Engineer: The target is a KTSC domain-containing protein from the Bacteroidota/Chlorobiota group: MDLKWQEIGFDSDNIERIAHDGQKLYVEFKKTGKGYYYEDVSYEIFVRIMNKEVYSKSEGKPSFGATFNMLVIKSGFIGEQYR

The starting binder is a nanobody: QVQLQESGGGLVQAGGSLRLSCAASGRISSILAIGWYRQAPGKEREFVATIAESGRTHYADSVKGRFTISRDNAKNTVYLQMNSLKPEDTAVYYCAAADIELITVFTYDPDDYHYWGQGTQVTVSS

Structure prediction before any mutation:
């Protein structure tokens, strides 16, 4: 199934691309090349990540990676590696 | 530093129940999640269940509907209620905690858990 990937690597230190299929969030990381999907992460959370709601001190700007970390990782969603 | 102490293991007949406890002490504020892994003789450590600080829970397919993980924040203690026990549930059960400052990707991999208890034996007889 083809996902509607957002190719955000040009504007993110950590994330190459991100997608949501209506049920799962998919994230592929630049450094490792690994991809993970997250069950039950809502489409609203995906939209908030795309809006870069969380500021990153290390990047000095609103960040896809900082938002993903805050809303997905620190909220305790478990990722399953697919790549 | 976080210290974890398991209790509640023992011998039980198939179909029975046990409740495991994991008491946490030390830098409690650094804990993202506390979970349970188990290891049967000759097997690798296997994910059982985890509960995140947010209250979000995750279960291995093999225990869904039979095991329940819960938390008592006043006691800094996580419980694993194990119902409808089967001989294949026989294992040493380990409590483990993931540190919010050390974690990079939160998965089922035991390497995402930074602090471990010493284990408690659960034996289910047929």
């Amino acid at each position: 199934m083809d996902l509607k990937w957002q190719e955000i690597g040009f504007d993110s230190d950590n994330i190459e691309r991100i997608a949501h299929d209506g049920q799962k969030l998919y994230v592929e990381f630049k450094k490792t090349g690994k991809g993970y999907y997250y069950e039950d992460v809502s489409y609203e959370i995906f939209v908030r990540i795309m809006n870069k709601e969380v500021y990153s001190k290390s990047e000095g700007k609103p960040s896809f990676g900082a938002t993903f970390n805050m809303l997905v990782i620190k909220s305790g969603f478990i990722g399953e590696q697919y790549r | 530093q976080v210290q974890l102490q398991e209790s509640g293991g023992g011998l039980v007949q198939a179909g029975g129940s046990l409740r495991l406890s994991c008491a946490a002490s030390g830098r409690i504020s650094s804990i993202l999640a506390i979970g349970w892994y188990r290891q049967a003789p000759g097997k690798e450590r296997e994910f059982v269940a985890t509960i995140a600080e947010s209250g979000r829970t995750h279960y291995a397919d093999s225990v869904k509907g039979r095991f329940t993980i819960s938390r008592d924040n006043a006691k800094n203690t996580v419980y694993l209620q194990m119902n409808s026990l089967k001989p294949e549930d026989t294992a040493v059960y380990y409590c483990a905690a993931a540190d919010i400052e050390l974690i990079t990707v939160f998965t089922y991999d035991p390497d995402d858990y930074h602090y471990w208890g010493q284990g408690t034996q659960v034996t289910v007889s047929s």

How does it sit?

Analyst: Every structure and outcome here is predicted, not measured. Numbering is sequential along each chain, not an antibody scheme. In the binder's CDR3, Val105 rests on target Phe29 and Tyr36, while Phe106 and Tyr108 meet target Ile78. CDR2's Ser54, Arg56 and His58 hydrogen-bond to the target backbone at Ser75 and Gly76, and binder Leu32 and Ile100 lean on target Lys74.

Engineer: Is F106L a favourable swap for binding?

Analyst: Yes, it is predicted to be favourable, and this mutant becomes the parent sequence. Leucine keeps the packing on target Ile78 and a backbone hydrogen bond to Gly79, though contacts with Gly76 are lost. Binder Leu32 now reaches target Ile73, and binder Thr104 reaches target Phe29, so the smaller side chain may let the loops settle differently.

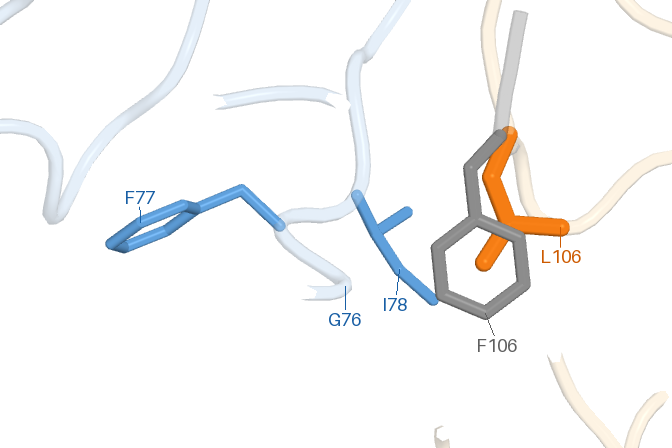
F106L beside target Gly76, Phe77 and Ile78, with the old side chain gray, the new one orange and target residues blue. Only one of the repeated predictions is pictured each time, with dashes for its possible hydrogen bonds; the text goes by what most predictions agree on, which may be fewer bonds.

Engineer: With L106W/Y108H, would the complex be more or less stable?

Analyst: Far less stable, by prediction. Both original residues lie against target Ile78, but the mutant cannot be placed reliably. Tryptophan may be too bulky, though neither swap can be singled out.

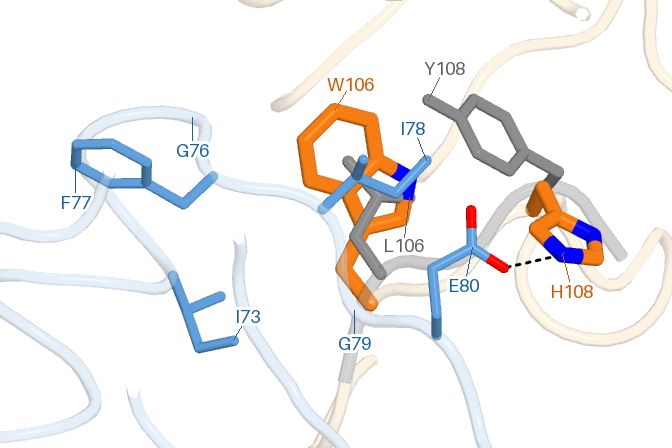
L106W/Y108H near target Ile78, Gly79 and Glu80.

Engineer: If R56L/L106I were made, would binding suffer?

Analyst: Yes, predicted binding suffers badly. There is no dependable bound structure to explain why. Leucine cannot supply a side-chain hydrogen bond to target Ser75, and isoleucine reshapes the residue facing target Ile78, so either could matter.

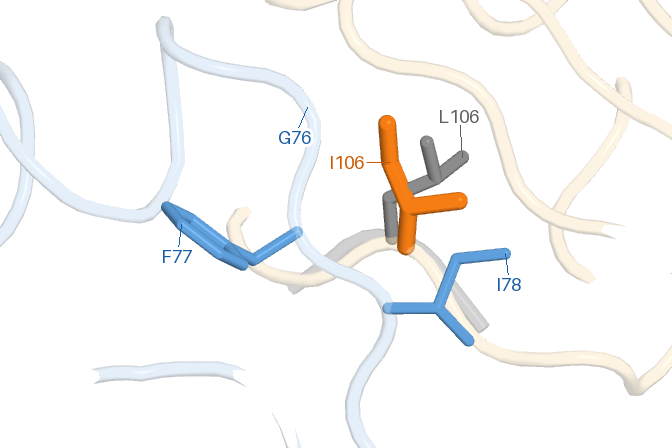
L106I near target Gly76, Phe77 and Ile78.

Engineer: Could you say whether T104E is favourable?

Analyst: Highly favourable in the predictions, so it joins the parent sequence. Threonine only contacts target Phe29. Glutamate keeps that contact and also packs against and hydrogen-bonds with target Thr32 and Tyr36. Its length probably brings the carboxylate within reach of their hydroxyls.

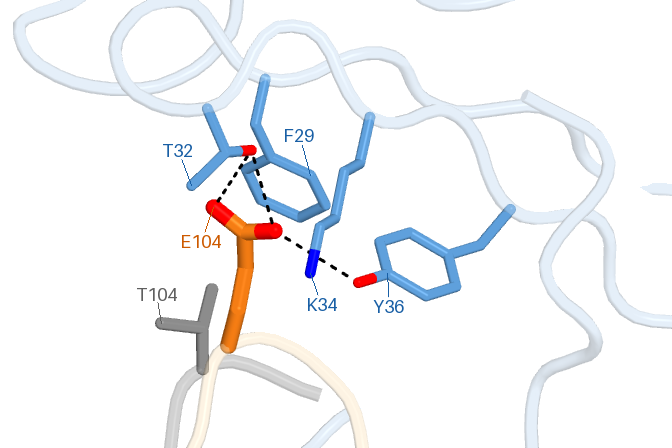
T104E with target Phe29, Thr32, Lys34 and Tyr36.

Engineer: Would H58N make the complex more or less stable?

Analyst: Less stable, as modelled. In this parent, His58 hydrogen-bonds to the backbone of target Gly76 and rests on Ile78. Asparagine keeps only the packing, perhaps being too short for the bond.

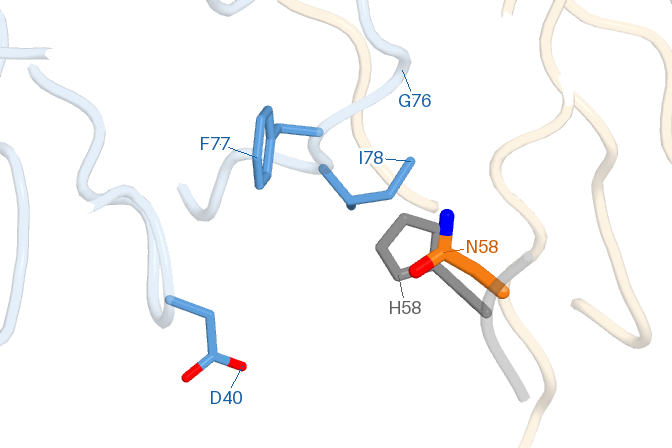
H58N near target Gly76, Phe77 and Ile78.

Engineer: Would binding suffer with E104G?

Analyst: Yes, it is expected to suffer severely. With no side chain, glycine gives up target Phe29, Thr32 and Tyr36 and merely grazes Ile73. It may also loosen CDR3.

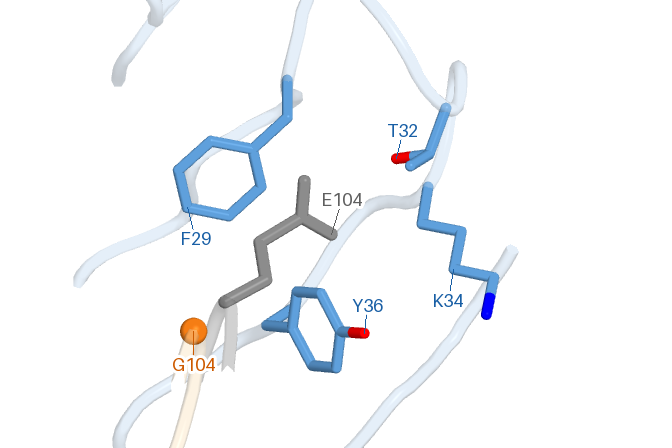
E104G with target Phe29, Thr32 and Tyr36.

Engineer: Is L106I alone favourable?

Analyst: No, it is predicted to be very unfavourable. Isoleucine retains the contacts with target Ile78 and Gly79, so those don't explain it. Binder Glu104 loses its hold on target Tyr36, hinting that branching next to the backbone shifts the loop.

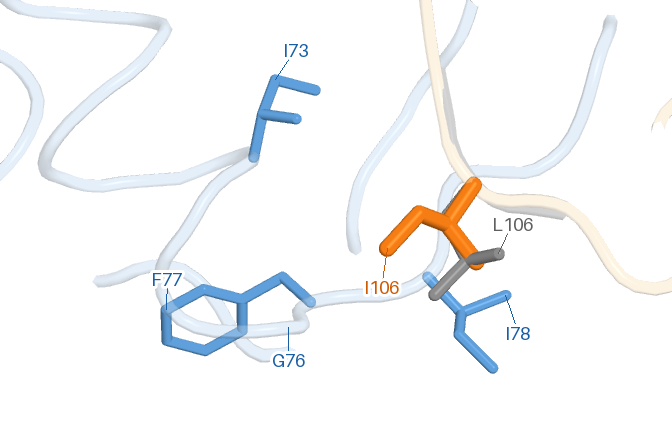
L106I with target Ile73, Gly76 and Ile78.

Engineer: If S54K went in, would the complex be more or less stable?

Analyst: About equally stable by computation, so the parent sequence stays. Serine's hydrogen bond to target Ser75 goes, and lysine only brushes target Met70, Lys74 and Ser75. That bond appears dispensable.

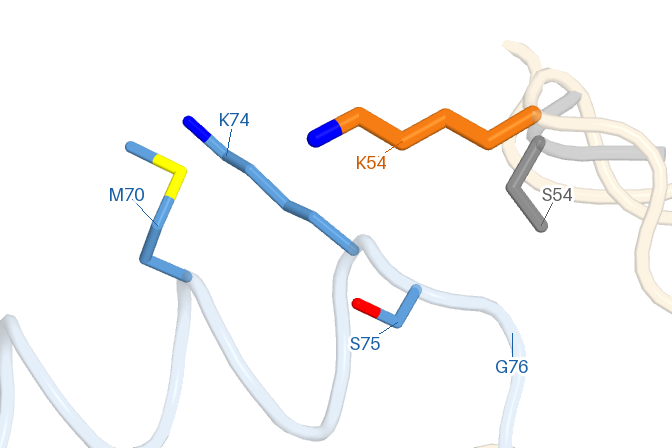
S54K near target Met70, Lys74 and Ser75.

Engineer: Would L102K/Y108L hurt binding?

Analyst: No, predicted binding actually improves, and both swaps enter the parent sequence. Binder position 102 has no lasting target contact either way, and Leu108 sits on target Ile78 as tyrosine does. Binder Glu104 even loses target Tyr36. The contacts don't explain the gain, and neither swap can take sole credit.

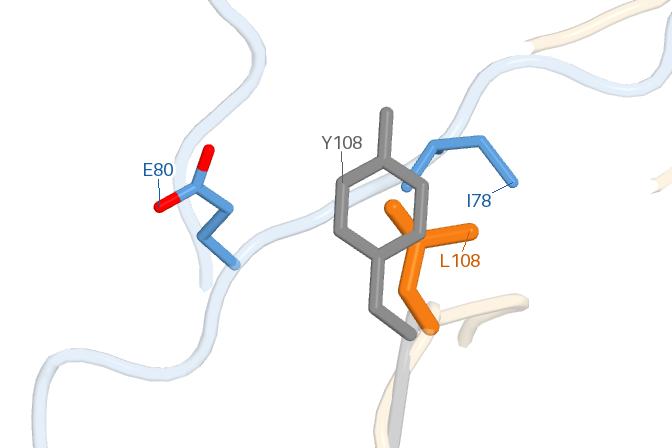
Y108L beside target Ile78 and Glu80.

Engineer: Is R56F/L108N a favourable change?

Analyst: No, strongly unfavourable in the predictions. Phe56 keeps target Phe77 but loses the Ser75 hydrogen bond and Gly76 contact, while polar Asn108 scarcely reaches the target's hydrophobic Ile78. Both losses may contribute.

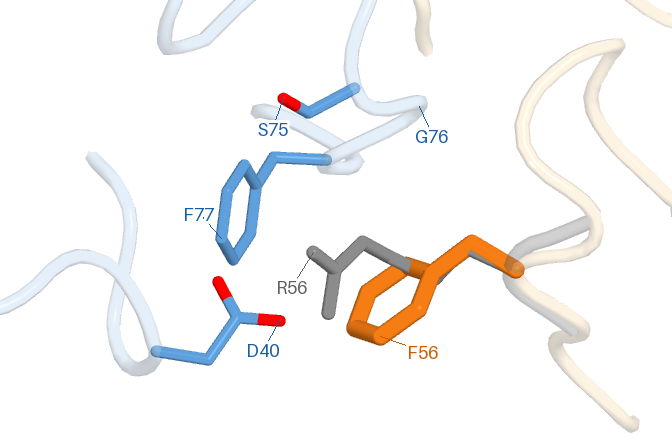
R56F near target Ser75, Gly76 and Phe77.

Engineer: Would A52H leave the complex more or less stable?

Analyst: Much less stable, as computed. This CDR2 alanine only skims target Gly76, whereas histidine hydrogen-bonds to the target backbone at Ile73 and Gly76 and presses on Lys74. Binder Glu53 also gains a salt bridge to that lysine. These gains don't explain the drop, but binder Leu106 loses target Gly76, which may signal crowding.

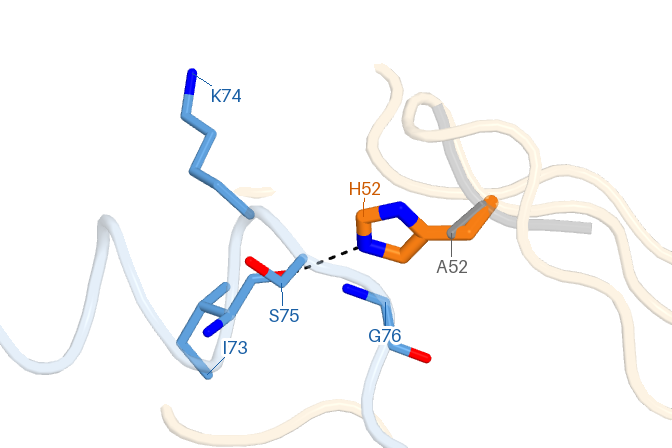
A52H with target Ile73, Lys74, Ser75 and Gly76.

Engineer: If E104L were made, would binding suffer?

Analyst: Yes, modelled binding suffers. Leucine still covers target Phe29 but loses the packing and hydrogen bond with Thr32, suggesting that glutamate's polar tip matters.

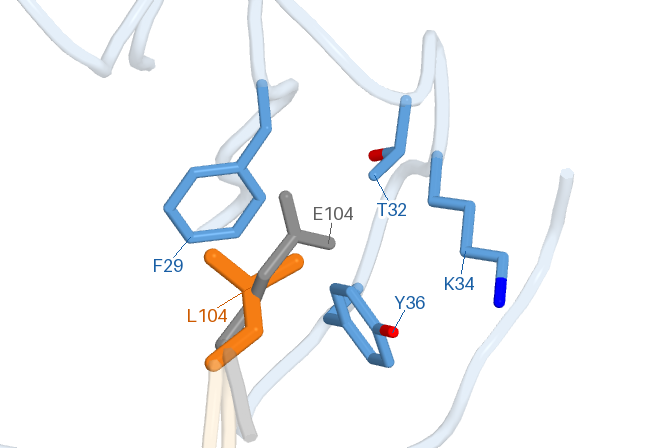
E104L with target Phe29, Thr32 and Tyr36.

Engineer: Would you call E104I/V105L favourable?

Analyst: No, the prediction is very unfavourable. Ile104 leaves target Phe29 and Thr32. Leu105 keeps target Phe29, Tyr36 and Ile73 but loses Tyr38 and Gly79. CDR1 and CDR2 contacts shift too, and the swaps' effects can't be separated.

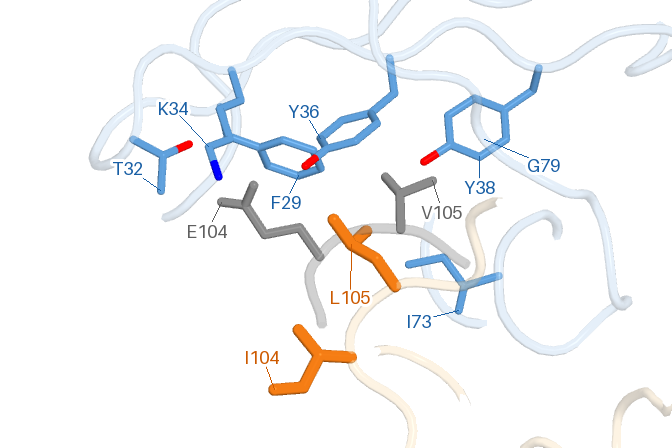
E104I/V105L among target Phe29, Thr32, Tyr36, Tyr38 and Ile73.

Engineer: Is the complex more or less stable with R56Y?

Analyst: Less stable, by prediction. Tyrosine preserves the packing on target Gly76 and Phe77 but not the hydrogen bond to Ser75. Arginine's long, flexible donor probably suits that backbone better.

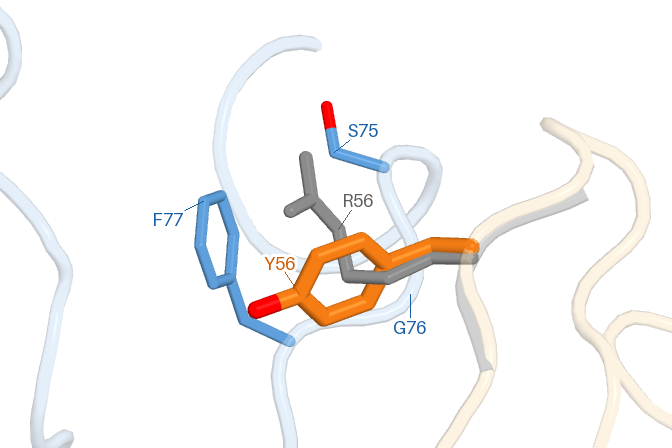
R56Y beside target Ser75, Gly76 and Phe77.

Engineer: Would binding suffer from H58N in the current parent sequence?

Analyst: No, it is expected to hold steady, and histidine stays. Here His58 only rests on target Ile78, which asparagine touches lightly. There is no bond to target Gly76 to lose, which may be why the same swap now costs so little.

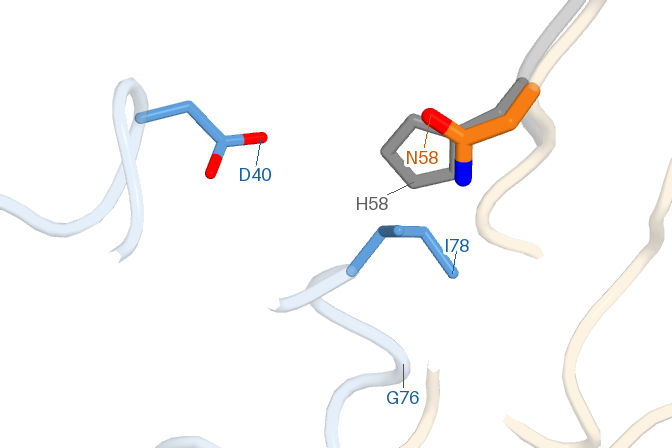
H58N near target Asp40, Gly76 and Ile78.

Engineer: Is V105Y a favourable swap?

Analyst: No, it is computed to be highly unfavourable. Valine nestles among target Phe29, Tyr36, Tyr38, Ile73 and Gly79, while the mutant finds no convincing way to sit on the target. Tyrosine is probably too large for that pocket.

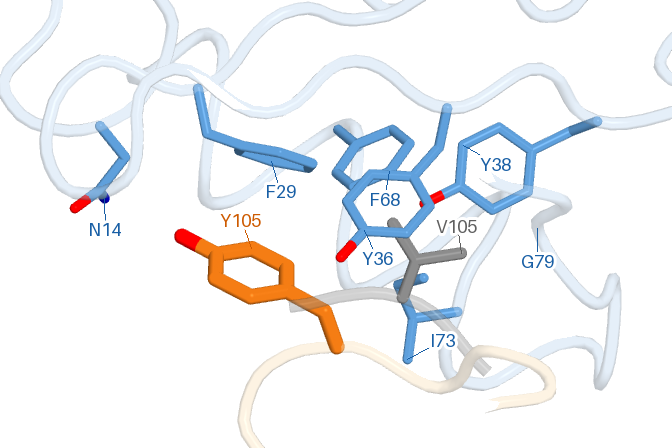
V105Y among target Phe29, Tyr36, Tyr38, Ile73 and Gly79.

Engineer: With H58N/L106F, would the complex be more or less stable?

Analyst: Far less stable, as modelled. Both positions keep their contacts, but binder Val105 loses target Gly79 and binder Thr107 loses target Tyr36. Since H58N alone is neutral here, phenylalanine is the likelier cause, perhaps by displacing its neighbours.

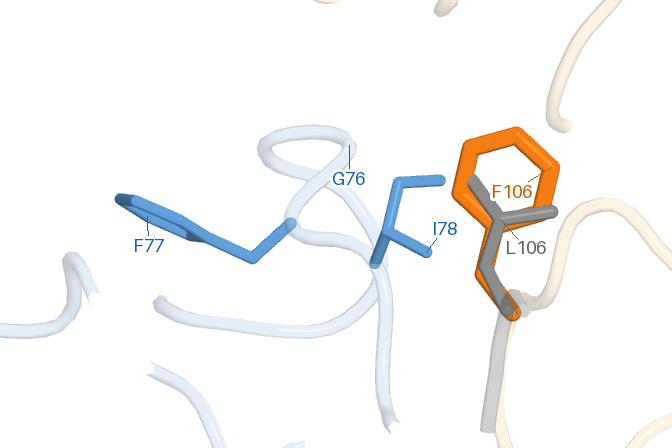
L106F beside target Gly76, Phe77 and Ile78.

Engineer: If S54K were made in this parent sequence, would binding suffer?

Analyst: No, predicted binding again holds steady, and serine stays. Lysine gives up the hydrogen bond and packing with target Ser75 and only grazes Lys74, so this position seems to contribute little.

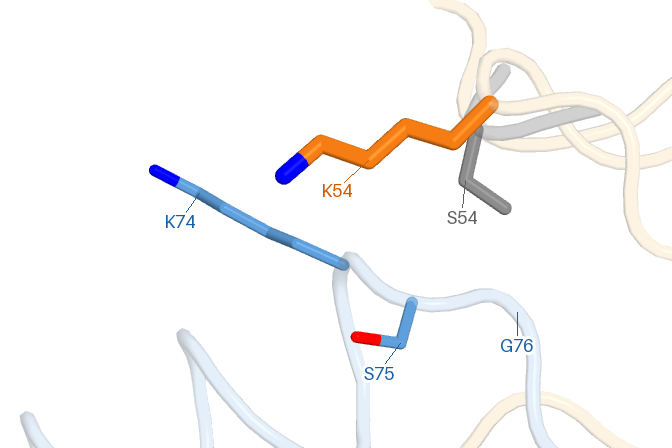
S54K near target Lys74, Ser75 and Gly76.

Engineer: Which design comes out best overall?

Analyst: The one carrying L102K/T104E/F106L/Y108L. It is predicted to bind far better than the starting design, and its interface is modelled with confidence. Its sequence is: QVQLQESGGGLVQAGGSLRLSCAASGRISSILAIGWYRQAPGKEREFVATIAESGRTHYADSVKGRFTISRDNAKNTVYLQMNSLKPEDTAVYYCAAADIEKIEVLTLDPDDYHYWGQGTQVTVSS

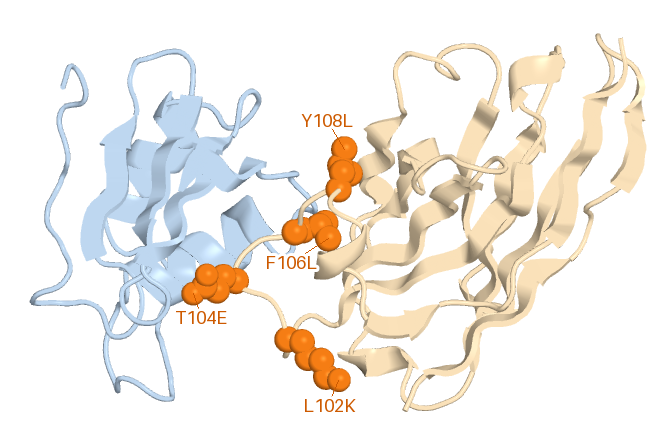
The whole final complex, with the target pale blue, the binder pale orange and the side chains that differ from the start as orange spheres.

Engineer: So what does this target want from a binder?

Analyst: The predictions favour an interface carried by binder positions 104 to 106 in CDR3. At 104 they prefer glutamate, which lies on target Phe29 and hydrogen-bonds to Thr32. At 105 they prefer compact valine in the pocket lined by target Phe29, Tyr36, Tyr38 and Ile73. At 106, leucine fits against target Ile78 better than phenylalanine or isoleucine, although all three make the backbone bond to Gly79. Binder Arg56 supports this core by bonding to the target backbone at Ser75. A hydrophobic residue at binder 108 also seems to suit target Ile78, though that evidence comes only from paired swaps.

Binder position 54 tolerates lysine, and 58 tolerates asparagine in the final design. The predictions argue against bulk at 52, 105 or 106, and against losing the hydrogen bonds made by 56 or 104. As A52H shows, extra contacts alone don't guarantee better predicted binding.